Engineer: The target is a T9SS type A sorting domain-containing protein from Soonwooa sp.: MVASNGVKASKLTVNVYPNLVIDDINIDLRTSKDGVAKIELYSLDGKLLKYENENLSNGINHIKVVFAQAAKGTKNLILVINTPEGNRISKKLVIK

The starting nanobody is: EVQLVESGGGLVQAGGSLRLSCVASGITLSIPFMAWYRQPPGNERDWVATILQGFEFYADSVKGRFTVSRDNAKNTLYLQMNSLEPEDTATYYCWDVFDEIWGQGTLVTVSS

Predicted complex (target, then binder):
């Protein structure tokens, strides 16, 4: 874990791929409890482009987020994951 | 529950500098995903800069002249504005993306 108190430990519990995104974002996420993860995609100016809620189980979860090809004009996305434990994880993604 | 208060605006001559502050009050700010916007007189609000976990993004019109930064210990977001031009005249607002709250704004007037 890293309960709601840790930022650096989120790297040990999350993997987001590929780094250069075409259609899908894959997230491998370890959680310490069952619950809902809120997954959000933002543009650089802070506009929410897409969000999804995912029901996760304690342990390792594999999540795929599909986004519209029409967003290809957007070169950069910000992925935000709100975990069931209350942690917030962000990653910058580049669109191919 | 979180409130944002901008300050540091004022009257400045072209070529001058100002540093704006945005202080969050209330419960501790989350991970800094915050932005500066500005509203020129009679116009719509335009995006200026964004800061997220040490990444900084700027509108083309301000690149190289403006710098966004954050002091987490003071719950304060800054916008350093250099080489100011009359077209930078606007009310400047900070925006907390995750909490979806705006500050009240601080007026910057750049005279020629």
């Amino acid at each position: 874990m890293v309960a709601s108190n840790g930022v650096k430990a989120s790297k040990l519990t999350v993997n987001v791929y590929p780094n250069l995104v075409i259609d899908d974002i894959n997230i491998d996420l370890r959680t310490s409890k069952d619950g809902v993860a809120k997954i959000e995609l933002y543009s650089l100016d802070g506009k929410l482009l897409k969000y999804e809620n995912e029901n996760l189980s304690n342990g390792i979860n594999h999540i795929k987020v599909v986004f519209a090809q029409a967003a290809k004009g957007t070169k950069n996305l910000i992925l935000v994951i709100n975990t069931p434990e209350g942690n917030r994880i962000s990653k910058k993604l580049v669109i191919k | 529950e979180v409130q944002l208060v901008e300050s540091g605006g004022g009257l400045v001559q072209a070529g001058g500098s100002l540093r704006l502050s945005c202080v969050a009050s209330g419960i501790t700010l989350s991970i800094p995903f915050m932005a500066w916007y500005r509203q020129p007189p009679g116009n719509e609000r335009d995006w200026v800069a964004t800061i997220l976990q040490g990444f900084e993004f700027y509108a083309d019109s301000v690149k190289g002249r403006f710098t966004v930064s954050r002091d987490n210990a003071k719950n304060t977001l800054y916008l350093q504005m250099n080489s100011l031009e009359p077209e930078d005249t606007a009310t400047y607002y900070c925006w907390d993306v995750f909490d979806e709250i705006w500050g009240q704004g601080t007026l910057v007037t750049v005279s020629s």

Analyst: All structures and outcomes here are computed predictions, plausible but unverified by measurement.

Engineer: Numbering each chain sequentially, the first step changes the binder's L to I at position 52, Q to S at 53, F to R at 57 and F to M at 98. The three CDR2 residues contact target L44, I78, S90 and K92; F98 in CDR3 contacts target Y42, V80 and R88. Is predicted binding up, down or flat?

Analyst: Sharply down, with no reliable pose. Losing two aromatic rings may weaken hydrophobic packing. The starting sequence remains the working design.

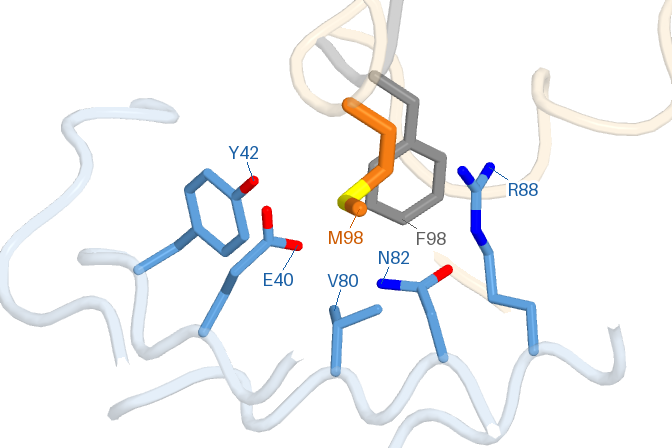
F to M at position 98, old side chain gray and new orange, with target Y42, V80 and R88 in blue. Here and below, any dashes link polar atoms that lie close in one sampled model; a bond that most other predictions lack is treated as absent in the text.

Engineer: Next come I to L at position 31, F to W at 33, L to F at 52 and Q to A at 53. In CDR1, I31 meets target R88 and F33 meets target Y42, G46 and I78; the CDR2 pair contacts target I78 and S90. Claim: this binds better. Agree?

Analyst: Disagree; it is predicted to bind far worse. Its placement is uncertain, perhaps because larger rings crowd the interface.

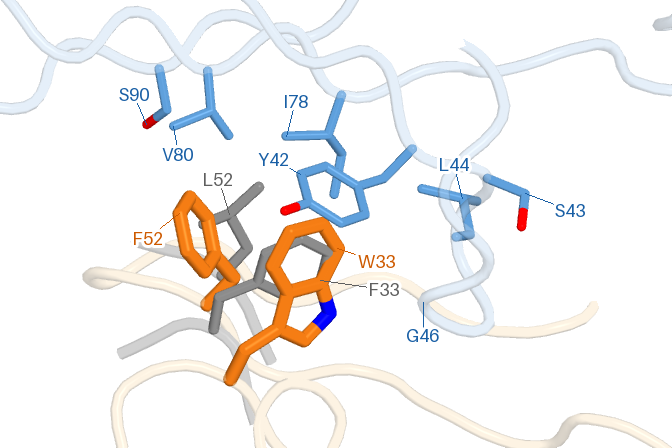
F to W at position 33 and L to F at 52, with target Y42, I78 and S90.

Engineer: Classify S to F at position 30, F to P at 33 and F to S at 55. Only F33 has steady target contacts.

Analyst: Strongly affinity-reducing in the prediction, with no dependable pose. Proline probably cannot replace the ring against target Y42.

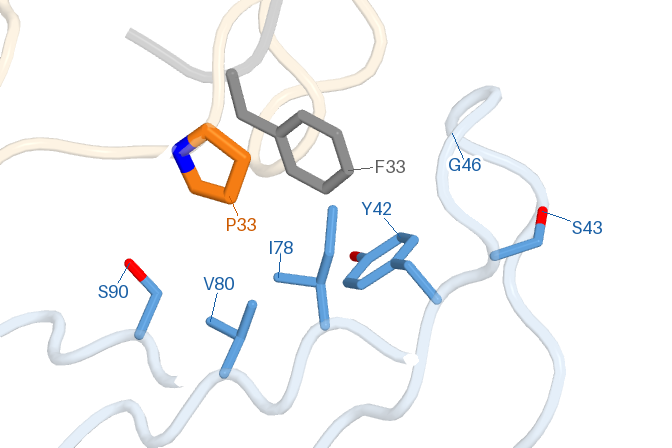
F to P at position 33, with target Y42, G46 and I78.

Engineer: Take Q to N at position 53 and E to N at 100 in CDR3. Q53 hydrogen-bonds to target S90; E100 has no steady partner. Does this bind less well?

Analyst: No, it is predicted to bind better and becomes the working design. N53 keeps the hydrogen bond, N100 stays unengaged, and binder I31 loses target R88. These contacts don't explain the gain.

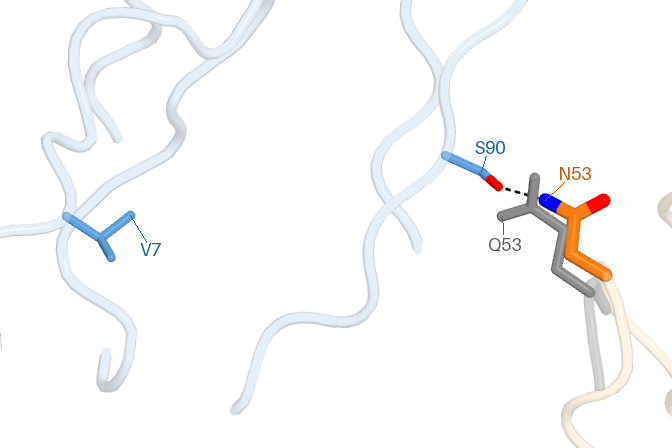
Q to N at position 53, with target V7 and S90.

Engineer: Does F to Y at position 33 with N to Y at 53 qualify as an improvement? F33 rests on target Y42, G46 and I78; N53 bonds to target S90.

Analyst: It doesn't; predicted binding falls steeply, and no clear pose emerges. The added hydroxyl at 33 or bulk at 53 may fit poorly.

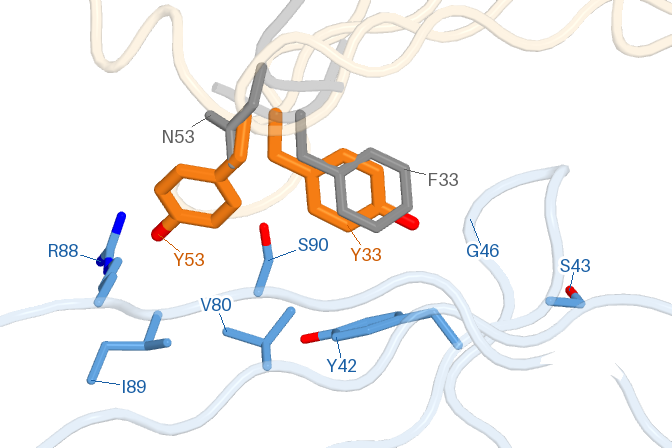
F to Y at position 33 and N to Y at 53, with target Y42, G46 and S90.

Engineer: Do P to I at position 32, F to L at 33 and F to L at 57 make it stick better? P32 grazes target R88, F33 covers the target's Y42 patch, and F57 lies against target L44 and K92.

Analyst: No, predicted binding is much worse, and the pose is unresolved. Leucines may cover too little of the surface the rings occupy.

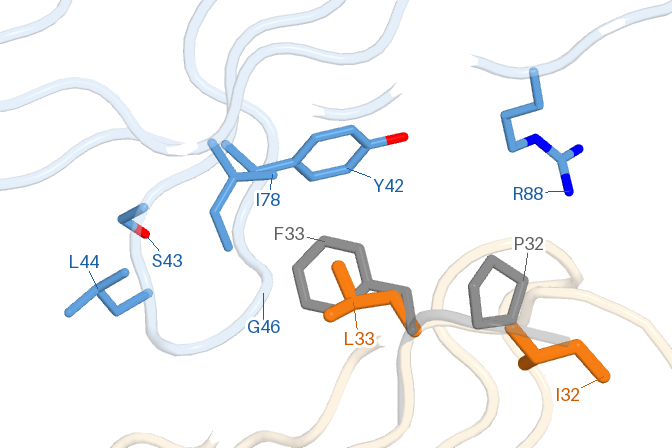
F to L at position 33 and P to I at 32, overlaid on the earlier pose with target Y42, I78 and R88.

Engineer: This step has T to H at position 50 and F to L at 98. T50 in CDR2 hydrogen-bonds to the target's L44 backbone; F98 meets target Y42, V80 and R88. Up, down or flat?

Analyst: Far down in predicted binding, without a trustworthy pose. Histidine may disrupt the backbone bond, and leucine lacks a flat aromatic face.

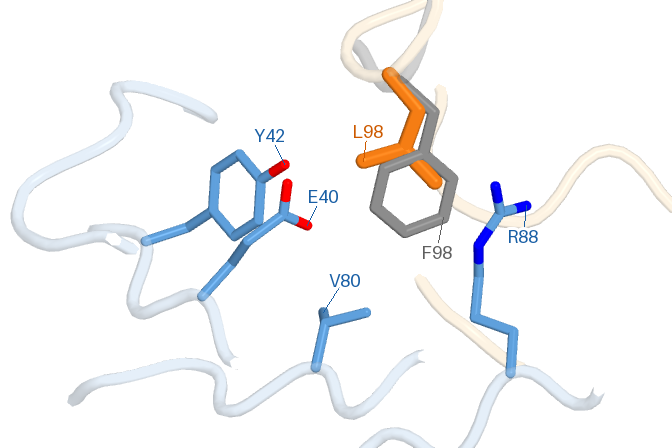
F to L at position 98, overlaid on the earlier pose with target Y42, V80 and R88.

Engineer: Consider F to G at position 33, L to P at 52, F to W at 57 and F to Y at 98. The originals pack against target residues including Y42, L44, I78 and V80. Would you agree this binds better?

Analyst: I disagree; modelled binding is far worse. No pose is convincing. Glycine may leave a cavity, and proline may distort CDR2.

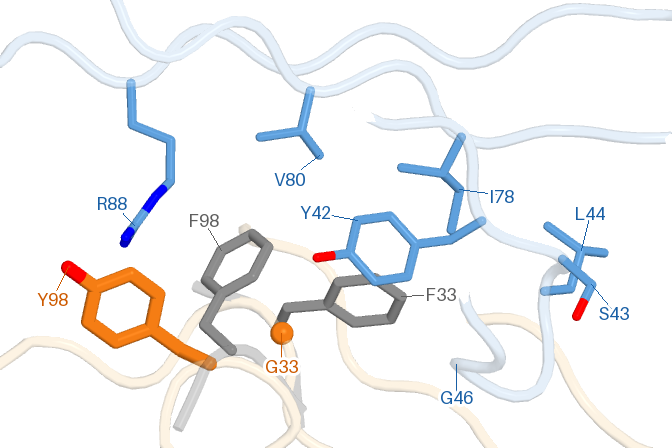
F to Y at position 98 and F to G at 33, overlaid on the earlier pose with target Y42, I78 and V80.

Engineer: Classify P to I at position 32, F to W at 55 in CDR2 and D to R at 99 in CDR3. P32 brushes target R88; the others lack steady contacts.

Analyst: Affinity-enhancing in the prediction, so all three enter the working design. I32 still brushes R88 and R99 has no steady partner, but W55 now lies against target S90, K91 and K92. Its larger ring plausibly reaches the lysines' hydrocarbon stems, though its contribution isn't isolated.

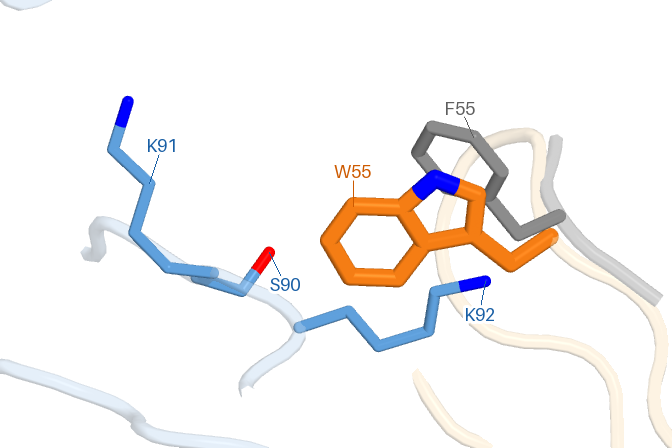
F to W at position 55, with target S90, K91 and K92.

Engineer: Now F to Y at position 57 and F to M at 98. F57 currently touches target L44, I78 and K92; F98 touches target Y42, V80 and R88. Does this bind less well?

Analyst: Yes, far less well by prediction. M98 keeps the same partners, but Y57 loses target I78 and binder W55 loses target S90. The hydroxyl may shift CDR2, or flexible methionine may pack less snugly than a ring.

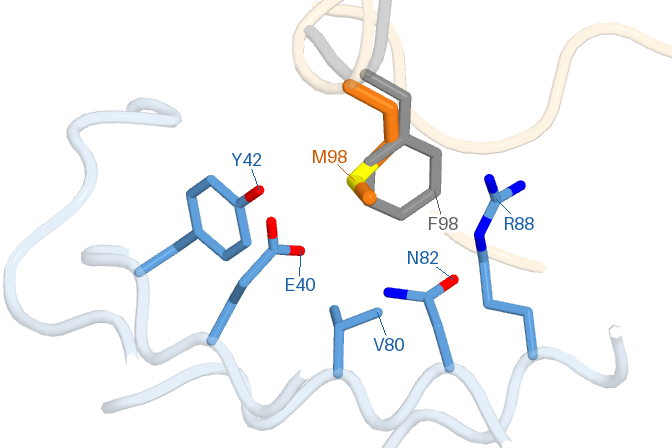
F to M at position 98, with target Y42, V80 and R88.

Engineer: Take F to I at position 33, T to I at 50, F to V at 57 and F to Y at 98. The rings pack around target Y42 and L44, and T50 bonds to the latter's backbone. Does this qualify as an improvement?

Analyst: It doesn't; expected binding drops sharply, leaving the pose uncertain. Isoleucine lacks threonine's hydroxyl, and smaller side chains at 33 and 57 probably leave gaps.

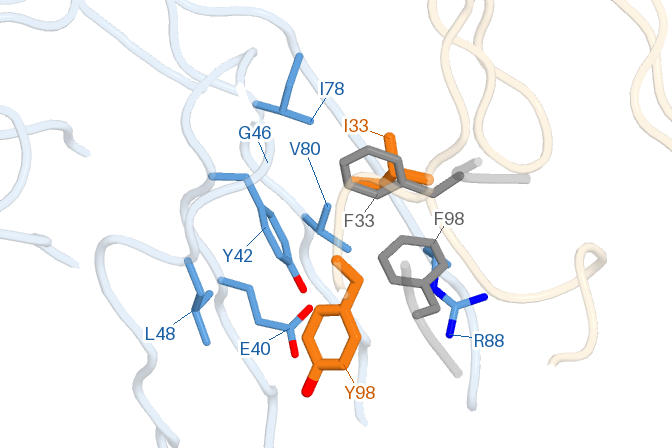
F to I at position 33 and F to Y at 98, with target Y42, I78 and R88.

Engineer: Do T to I at position 50, V to N at 97 and F to V at 98 help it stick? T50 supplies that backbone bond; in CDR3, V97 meets target Y42 and G46 beside F98's patch.

Analyst: No, computed binding is much worse, with no credible placement. The variant likely sacrifices both the hydrogen bond and nonpolar packing.

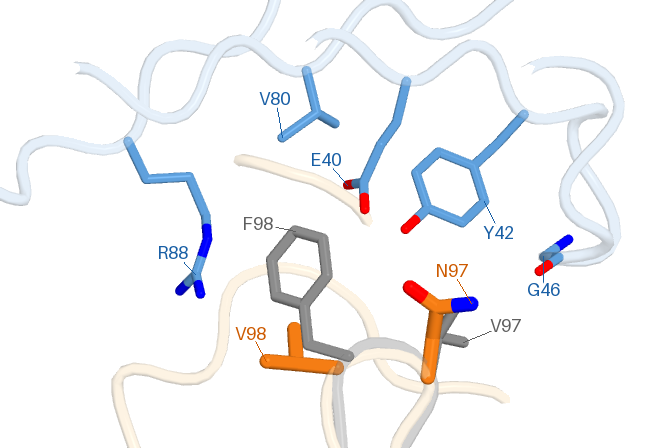
V to N at position 97 and F to V at 98, overlaid on the earlier pose with target Y42, G46 and V80.

Engineer: Next are L to G at position 29 and I to L at 31 in CDR1, with G to E at 54 and E to T at 56 in CDR2. None steadily touches the target. Up, down or flat?

Analyst: Predicted binding is up, and all four join the working design. None gains a steady contact, and binder N53 loses its hydrogen bond to target S90, so the contacts leave this unexplained.

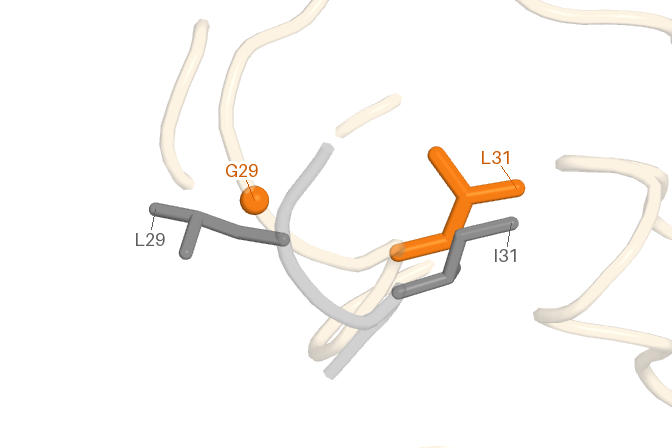
I to L at position 31 and L to G at 29, with no target residue near enough to draw.

Engineer: Consider N to Q at position 53 and W to F at 55. N53 skims target S90; W55 covers target S90, K91 and K92. Claim: this binds better. Agree?

Analyst: Disagree; predicted binding is far worse. Q53 still skims S90, while F55 holds no steady contact. That supports a role for tryptophan's reach, although both substitutions could contribute.

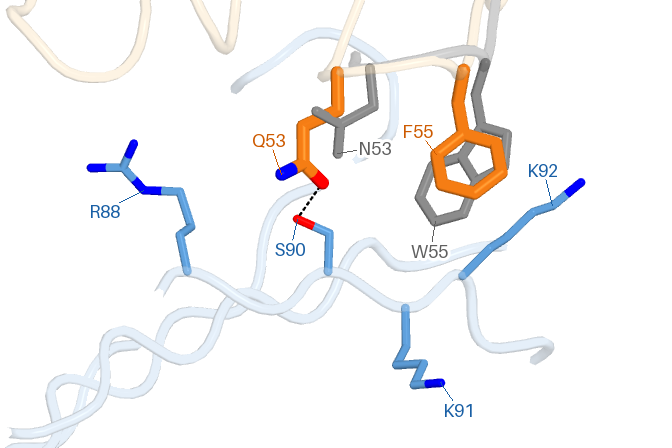
W to F at position 55 and N to Q at 53, with target S90, K91 and K92.

Engineer: Classify I to L at position 32, A to G at 35, L to I at 52 and F to L at 57. The CDR1 pair lightly touches target R88 and D45; L52 meets target I78, and F57 target L44 and K92.

Analyst: Predicted to be strongly affinity-reducing, with no settled pose. Altered branching and a lost ring may loosen CDR2's packing.

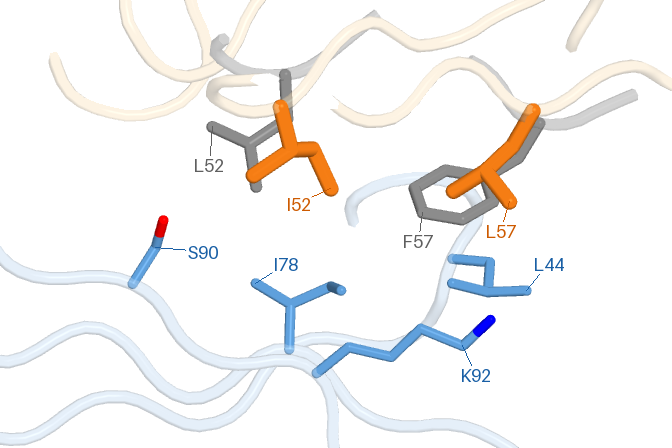
F to L at position 57 and L to I at 52, with target L44, I78 and K92.

Engineer: What about A to S at position 35, T to I at 50 and W to I at 55? On the target, the originals respectively graze D45, bond to the L44 backbone and cover S90 through K92. Does this bind less well?

Analyst: Yes, much less well in the prediction. The pose is unreliable, plausibly because both the threonine hydroxyl and the broad ring are gone.

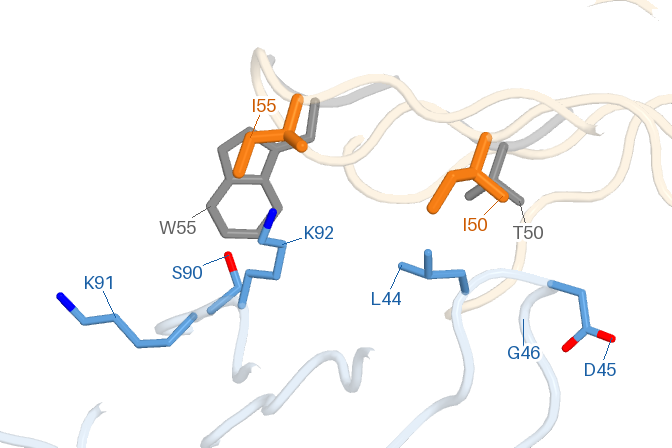
W to I at position 55 and T to I at 50, with target L44, S90, K91 and K92.

Engineer: Which design is best overall?

Analyst: The working design from step thirteen: EVQLVESGGGLVQAGGSLRLSCVASGITGSLIFMAWYRQPPGNERDWVATILNEWTFYADSVKGRFTVSRDNAKNTLYLQMNSLEPEDTATYYCWDVFRNIWGQGTLVTVSS

It carries G29, L31, I32, N53, E54, W55, T56, R99 and N100. It is predicted to bind far better than the start, with moderate confidence in its interface.

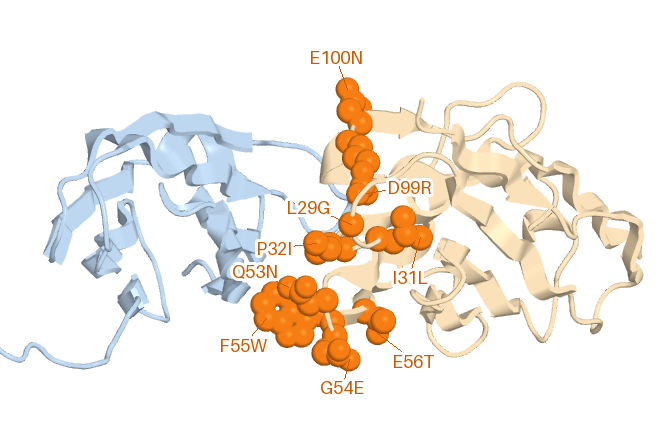
The final complex, target pale blue and binder pale orange, with side chains that differ from the start as orange spheres.

Engineer: What does this target want from a binder?

Analyst: The predictions favor closely fitted hydrophobic side chains: binder F33, V97 and F98 around target Y42, L52 against target I78, and F57 against target L44 and K92. They also favor a broad tryptophan at 55, reaching target S90 through K92. The target's loop from L44 to G46 takes backbone hydrogen bonds from the binder's hydroxyl-bearing T50 and Y37, with binder W47 and W95 packed alongside.

They argue against resizing the phenylalanines, adding hydroxyls to them, or replacing T50. Every variant altering binder position 33, 50, 52, 57, 97 or 98 fares far worse, although those substitutions always come in groups, so individual blame is uncertain. The predictions favor keeping that core and varying the loop positions around it.